# Nanobody mutations against a bacterial HEAT repeat domain

A methionine lies amid the helical surface examined here, in a bacterial HEAT repeat domain-containing protein. Its flexible, nonpolar side chain shares the site with aromatic and charged residues and a polar loop. The binder is a nanobody of 119 residues, numbered sequentially along the chain rather than by an antibody scheme. All structures and binding outcomes below come from computation, not measurement.

Target sequence: MQAVLTNPIKLIKSCADKSKKFPKDVIPYLLKASENADNKTRNDIENHIVKMGESAIPTLINALRNSKGTTRALIAMTLIRLGSASIEPLQVAYEKNLENQWIVNYIVSEIQGTQRPLSNVVNLKKVLVG

Starting nanobody: EVQLVESGGGLVQPGGSLRLSCAASGFTFGYSSDSWVRQAPGKGLEWVSYISARGGRKNYADSVKGRFTISRDNSKNTLYLQMNSLRAEDTASYYCARYSIEGGLRKVWGQGTLVTVSS

Co-folded model of the target and the binder:
């Protein structure tokens, strides 16, 4: 277990070699390993979880709730790449969670390809001043 | 600090082409979705194009479909807009806009780059 947690690429290869099937609990270990990983390793983790398919969705939705930083971005990207199957479970899980509606809405809009409406005229001078 | 810098604008004749770039700094590229927006002189903002964070989805305003192509290169942290068959009505300041999710949803705009399509 300790050696597995210190090398996420070795974990990915080991699981693929044995059965092409991961235990559900491997996703939390991969997400933990991603917190301090370089971009290549984070991309490898993302790709591997996507290959696990829709069965990963409940675990990813649960992990999203308390995620921050690049780990949150990785979980969000993975749910987006898993596609429309992510939408209903995500919306149901976060129905009464106002604090996280922004990321739920972001994920859903990315899956559906919906342009975010510009609700107000954009103040481009604030960007230049700031 | 997150910053976006557009470049590649200029004067071009009708029917010509330009490629706009938007360089980003201050956050991990590939975890944001991006848009191009334009503003013609004396007019309001018009959304032009959208690309998803991983480049798999692209959308365009009807006024530019078939002539403009949005793309991104996550290794260079850069967004592109290839503009072909330019028309006078494409004259505008062009801005890139980005939503980043790493530190909370943040909408960031660049300074703009002027495209003038004139004989």
């Amino acid at each position: 277990m300790q050696a597995v947690l210190t090398n996420p690429i070795k974990l990915i290869k080991s699981c693929a070699d044995k059965s092409k099937k991961f235990p559900k609990d491997v996703i939390p270990y991969l997400l933990k390993a991603s917190e301090n990983a370089d971009n290549k390793t984070r991309n490898d983790i993302e790709n591997h979880i996507v290959k696990m398919g829709e069965s990963a969705i409940p675990t990813l939705i649960n992990a999203l709730r308390n995620s921050k930083g690049t780990t949150r971005a990785l979980i969000a990207m993975t749910l987006i790449r898993l596609g429309s199957a992510s939408i209903e479970p995500l919306q149901v899980a976060y129905e009464k969670n106002l604090e996280n509606q922004w990321i739920v809405n972001y994920i859903v809009s990315e899956i559906q390809g919906t342009q975010r409406p510009l609700s107000n005229v954009v103040n481009l001078k604030k960007v230049l001043v700031g | 600090e997150v910053q976006l810098v557009e470049s590649g604008g200029g004067l071009v004749q009708p029917g010509g082409s330009l490629r706009l770039s938007c360089a980003a700094s201050g956050f991990t590229f590939g975890y944001s979705s991006d848009s191009w927006v334009r503003q013609a002189p004396g007019k309001g903002l018009e959304w032009v194009s959208y690309i998803s964070a991983r480049g798999g989805r692209k959308n365009y305003a009807d006024s530019v479909k078939g002539r403009f192509t949005i793309s991104r290169d996550n290794s260079k942290n850069t967004l592109y807009l290839q503009m072909n068959s330019l028309r006078a009505e494409d004259t505008a300041s062009y801005y890139c806009a980005r939503y980043s999710i790493e530190g909370g949803l943040r909408k960031v705009w660049g300074q703009g780059t002027l495209v003038t399509v004139s004989s």

Each mutant is compared with the parent, meaning the best design up to that point. All mutations are in the nanobody. The starting design has no reliably modelled position on the target.

## S32E/R54V/R57S/L105F

S32E/R54V/R57S/L105F is predicted to weaken binding. It adds an acid to CDR1, removes two positive charges from CDR2 and places an aromatic ring in CDR3. Neither parent nor mutant docks convincingly, so contacts cannot explain the loss, and the parent is retained.

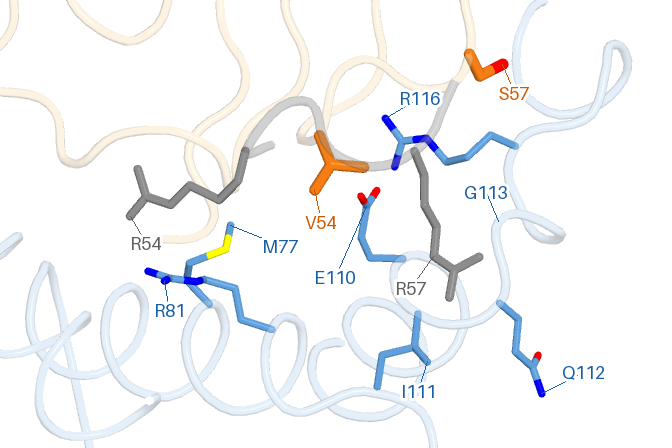
R54V and R57S near target M77, R81 and E110, with old side chains in gray, new ones in orange and target residues in blue. Dashes in these pictures mark polar contacts in a single prediction; only those that persist from model to model count as bonds in the text.

## I101T

I101T is computed to be unfavorable. Threonine makes this CDR3 position smaller and more polar, but the binding mode remains too uncertain to show why that matters. Isoleucine stays.

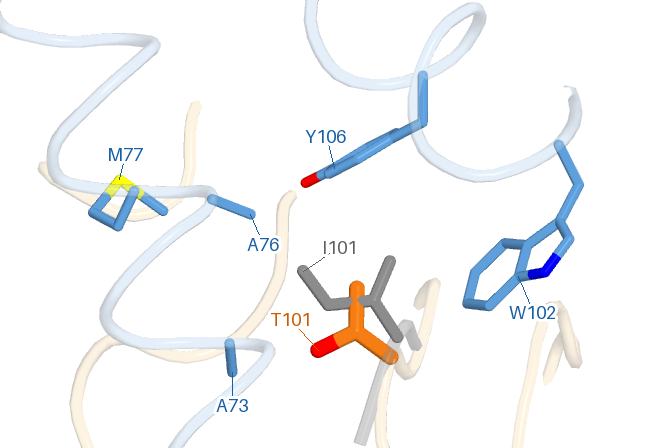
I101T with target A73, M77, W102 and Y106.

## A53S

A53S is predicted to be tolerated. Adding a hydroxyl to this small CDR2 residue leaves the nanobody's placement unresolved, and the mutation is not adopted.

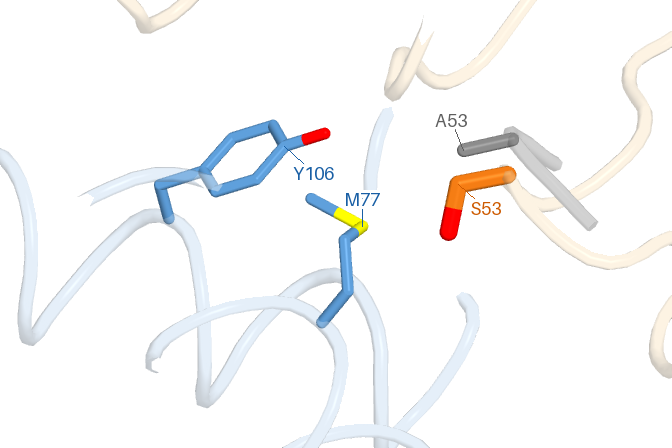
A53S with target M77 and Y106.

## Y99E

Y99E is predicted to strengthen binding. Where the tyrosine design has no dependable binding mode, the new CDR3 glutamate forms a salt bridge with target R116. Pairing an acid with this loop arginine probably helps fix the nanobody's orientation. The mutant becomes the parent.

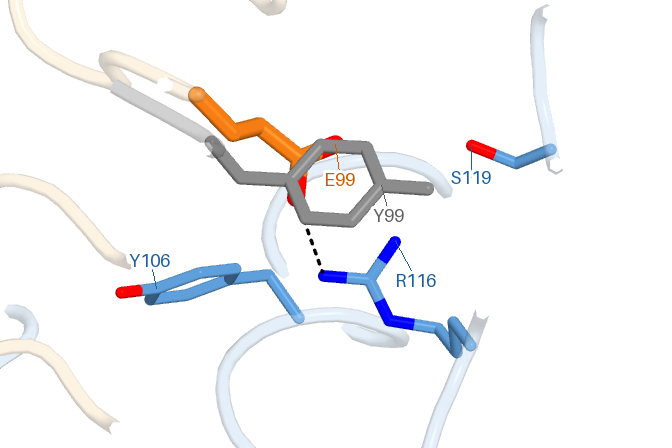
Y99E with target Y106, R116 and S119.

## R54F

R54F is predicted to be damaging. In the parent, R54 of CDR2 forms a salt bridge with target E46 and rests against target M77. Phenylalanine only grazes target N43 and E46. An uncharged ring cannot replace the ion pair, which likely accounts for the loss, and arginine is kept.

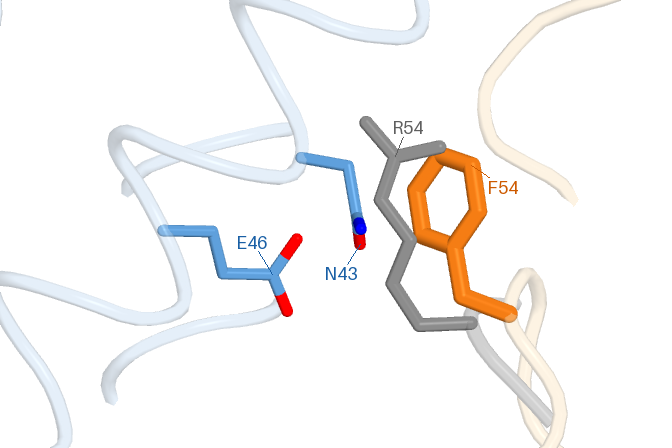
R54F with target N43 and E46, the old binder overlaid on the new pose.

## R106K

R106K is computed to be neutral. Neither side chain at this CDR3 position makes lasting contact with the target, and both carry a positive charge. The parent is unchanged.

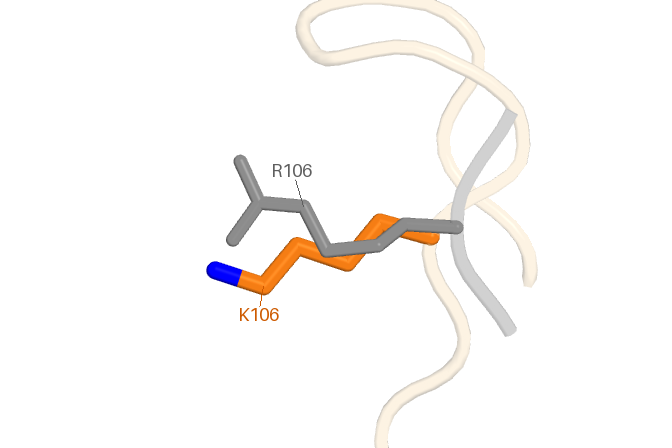
R106K, with no target residue near enough to draw.

## R54A

R54A is predicted to weaken binding. Alanine gives up the salt bridge to target E46 and makes only glancing contact with target M77 and R81. A new hydrogen bond from the backbone of nanobody A53 to target E110 does not appear to compensate. Both a small and a bulky nonpolar residue thus fall short of arginine, which stays.

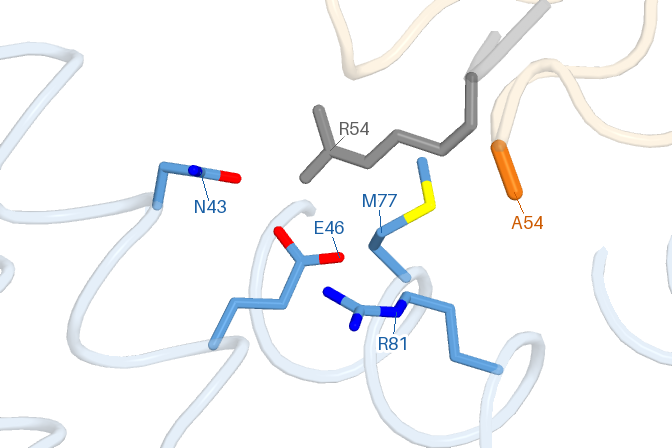
R54A with target N43, E46, M77 and R81.

## Y50F

Y50F is predicted to be tolerated. Removing the hydroxyl from this CDR2 tyrosine eliminates its hydrogen bond to target E110 and leaves the ring just brushing that residue. Nanobody R54 gains contact with target R81, while nanobody E102 loses contact with target G69. The hydrogen bond seems dispensable in this parent, but with nothing gained overall, Y50 is retained.

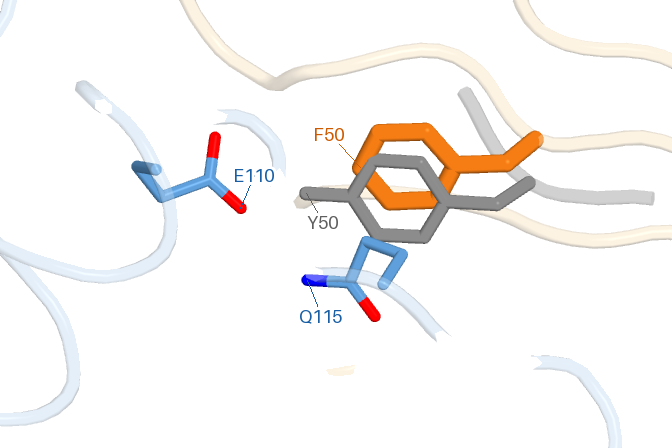
Y50F with target E110 and Q115.

## G30F/A53V/G56L/K107E

G30F/A53V/G56L/K107E is predicted to be highly advantageous. In CDR1, F30 lies against target N39 and N43, where glycine made no persistent contact. In CDR2, V53 keeps alanine's contact with target M77, and L56 just reaches target M77 and R81. In CDR3, K107 sat against target N120, whereas E107 contacts target L118 and S119 and hydrogen bonds to the S119 backbone.

Elsewhere, nanobody R54 gains a hydrogen bond to target N43, and nanobody L105 meets target Y106. Nanobody I101 separates from target W102 and I103, and nanobody E102 loses a backbone hydrogen bond with target G69. Broader coverage of the helices and a better fit to the loop may both contribute, but no single mutation can be credited. All four are carried forward.

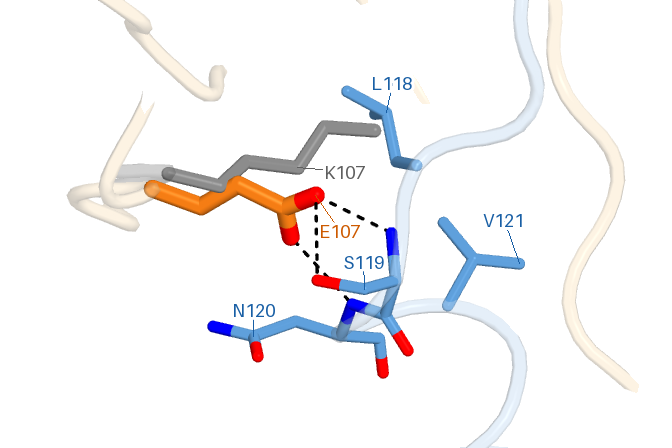
K107E with target L118, S119, N120 and V121.

## G104Y

G104Y is computed to be unfavorable. The CDR3 glycine lightly touches target W102, and the much larger tyrosine finds no stable partner. Nanobody Y50 also loses contact with target Q115, as does nanobody L105 with target Y106. Glycine may permit a loop shape that positions its neighbor L105, and it is kept.

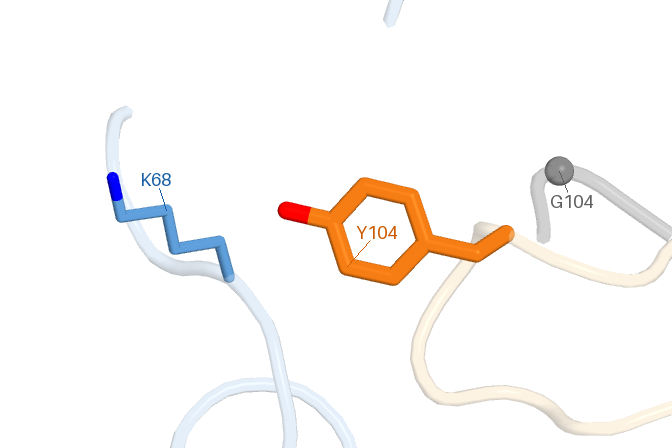
G104Y with target K68, the old binder overlaid on the new pose.

## Y31I/R54I/E99Q/E107F

Y31I/R54I/E99Q/E107F is predicted to weaken binding greatly. Y31 of CDR1 covers target T70, A73, L74 and M77, while isoleucine reaches only A73 and M77. I54 trades arginine's bonds to target N43 and E46 for nonpolar contact with M77 and I80. Neutral Q99 loses the salt bridge to target R116, and F107 still touches target L118 but lacks the hydrogen bond to S119.

The nanobody shifts, bringing its F29 onto target R42, T70 and L74 and pulling its W47 and Y50 off target Q115. The loss of polar anchors is a plausible cause, although the individual effects cannot be separated. The parent stands.

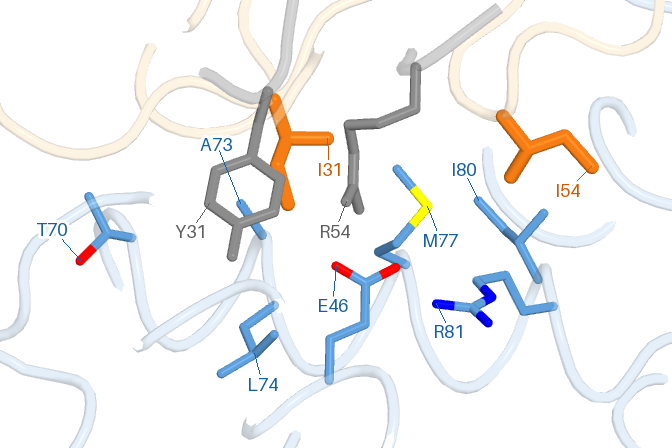
Y31I and R54I with target E46, T70, A73, L74, M77, I80 and R81.

## Y31F/R54F/G103D/L105G

Y31F/R54F/G103D/L105G is computed to be strongly unfavorable. F31 keeps only target M77 from the tyrosine's patch, and F54 lies against target M77, I80 and R81 instead of bonding to N43 and E46. In CDR3, D103 adds only a faint contact with target R72, while G105 largely abandons leucine's packing against target W102 and Y106.

The binding mode changes, with nanobody T28 and F29 moving onto the target and nanobody R57 losing its salt bridge to target E110. Only R54F has been tested alone, in an earlier parent, so the share of the other mutations is unknown. None is adopted.

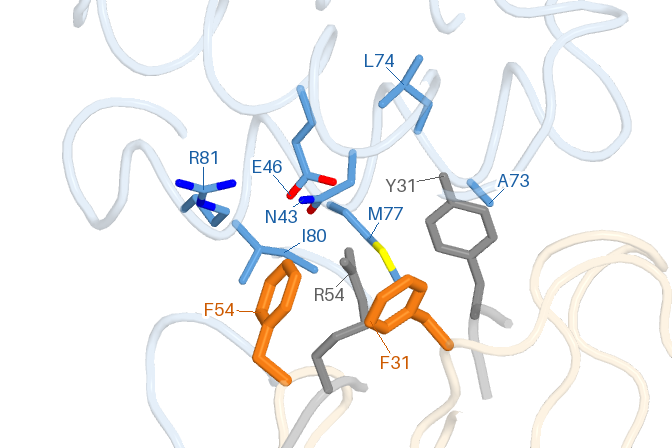
R54F and Y31F with target N43, E46, A73, L74, M77, I80 and R81.

## R106K in the current parent

R106K is again predicted to be tolerated. Both residues stay clear of the interface. In the mutant, nanobody R54 comes close to the similarly charged target R81, with no evident net cost. R106 remains.

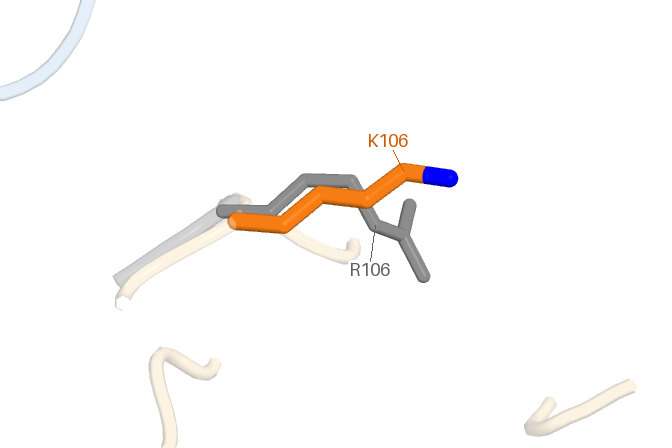
R106K, with no target residue within drawing range.

## L56F

For L56F, binding is predicted to be essentially unchanged. Phenylalanine sits more fully against target M77 and R81 than leucine does, but the added contact brings no clear benefit. This part of CDR2 seems to accept either hydrophobic residue, and leucine is kept.

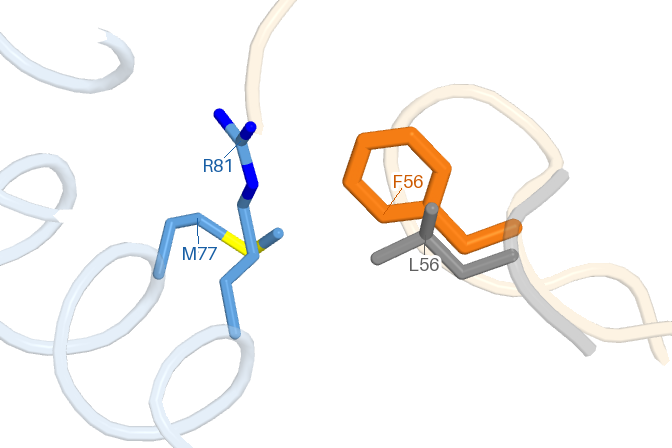
L56F with target M77 and R81.

## F30Y

F30Y is computed to be favorable. The ring stays against target N39 and N43, and tyrosine adds a hydrogen bond to N43. A ring bearing a hydroxyl suits a surface of asparagine amides, which probably explains the gain. It comes despite nanobody Y31 losing contact with target L74 and nanobody R54 approaching target R81. This mutant becomes the parent.

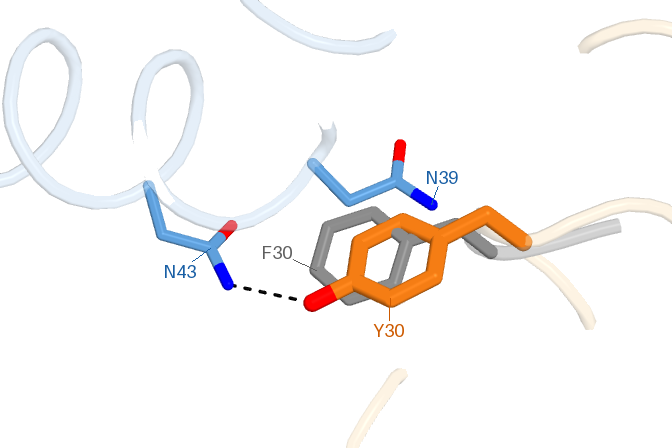
F30Y with target N39 and N43.

## E107Y

E107Y is predicted to be damaging. In this parent, E107 contacts target L118 and N123, and its hydrogen bond now goes to N123. Tyrosine loses that bond and only skims target R116, L118 and N123. A flexible hydrogen bond acceptor appears to fit here better than a ring, consistent with the bond also lost by F107 earlier. Glutamate stays.

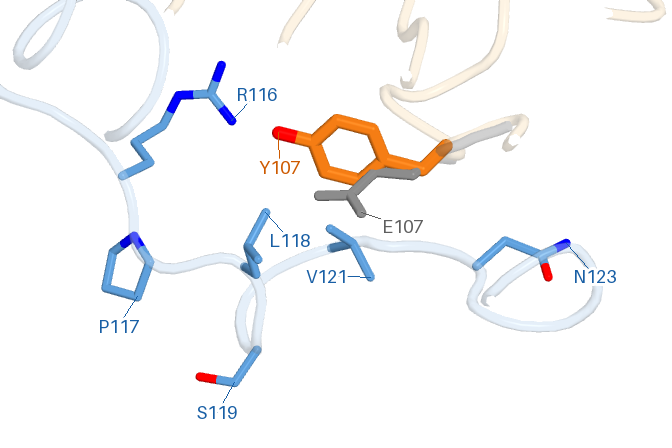
E107Y with target R116, P117, L118, S119, V121 and N123.

## E99D

E99D is predicted to weaken binding severely. Aspartate preserves the salt bridge to target R116, yet the nanobody moves: its Y30, I101 and L105 lose their packing against target N43, M77 and Y106, respectively. The side chain is shorter by one methylene, so keeping the ion pair may pull the rest of the interface out of register. E99 is retained.

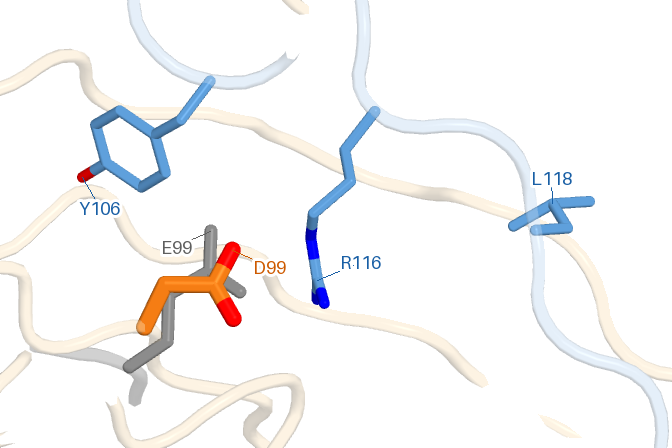
E99D with target Y106, R116 and L118.

## R54M

R54M is computed to be very unfavorable. Methionine is long and flexible like arginine, but it settles against target M77 and I80 and forms neither the salt bridge to E46 nor the hydrogen bond to N43. The nanobody repositions, and its Y30 leaves target N43 while its Y50 loses packing against target E110. Arginine's charged tip therefore seems worth its proximity to target R81, and the parent is kept.

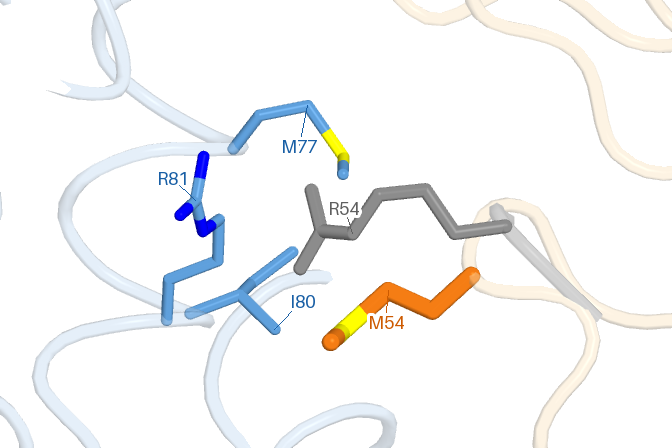
R54M with target M77, I80 and R81, the old binder overlaid on the new pose.

## The resulting design

The best design is the F30Y mutant, which differs from the start by G30Y/A53V/G56L/Y99E/K107E. It is predicted to bind far more strongly than the starting nanobody, and its interface is modelled with confidence.

Final nanobody: EVQLVESGGGLVQPGGSLRLSCAASGFTFYYSSDSWVRQAPGKGLEWVSYISVRGLRKNYADSVKGRFTISRDNSKNTLYLQMNSLRAEDTASYYCARESIEGGLREVWGQGTLVTVSS

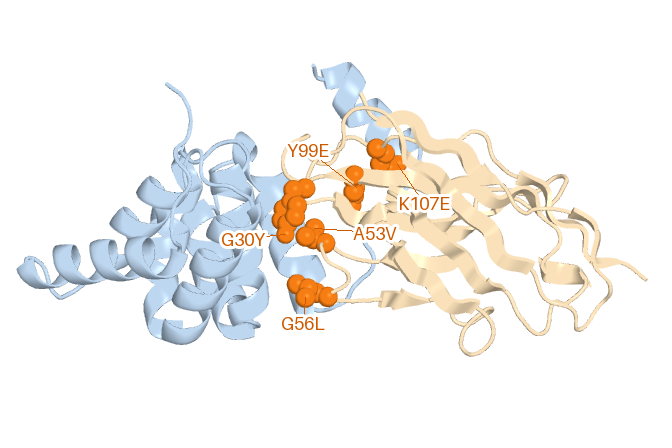
The final complex, with the target in pale blue, the binder in pale orange and side chains that differ from the start as orange spheres.

## What the target wants from a binder

The predictions favor charged anchors on either side of a nonpolar center. Arginine at nanobody position 54 pairs with target E46 and hydrogen bonds to N43. Glutamate at position 99 pairs with target R116, and its length appears to matter as well as its charge. Tyrosine at position 30 suits target N39 and N43, and glutamate at position 107 suits the stretch from target L118 to N123.

In the center, nanobody Y31, V53 and I101 surround target M77, while L105 lies against target W102 and Y106. Nanobody R57 and Y50 engage target E110, N59 hydrogen bonds to the backbone of target G113, and framework W47 and W109 contact target Q115 and N120. Most of these residues are not tested individually in a well-defined complex, so their importance is less certain. The hydroxyl of Y50 appears optional, position 56 accepts leucine or phenylalanine, and position 106 accepts arginine or lysine.

The predictions disfavor nonpolar residues at nanobody position 54, a shorter acid at 99, and tyrosine at 104 or 107. In these models, extra hydrophobic contact around target M77 does not make up for a lost polar anchor.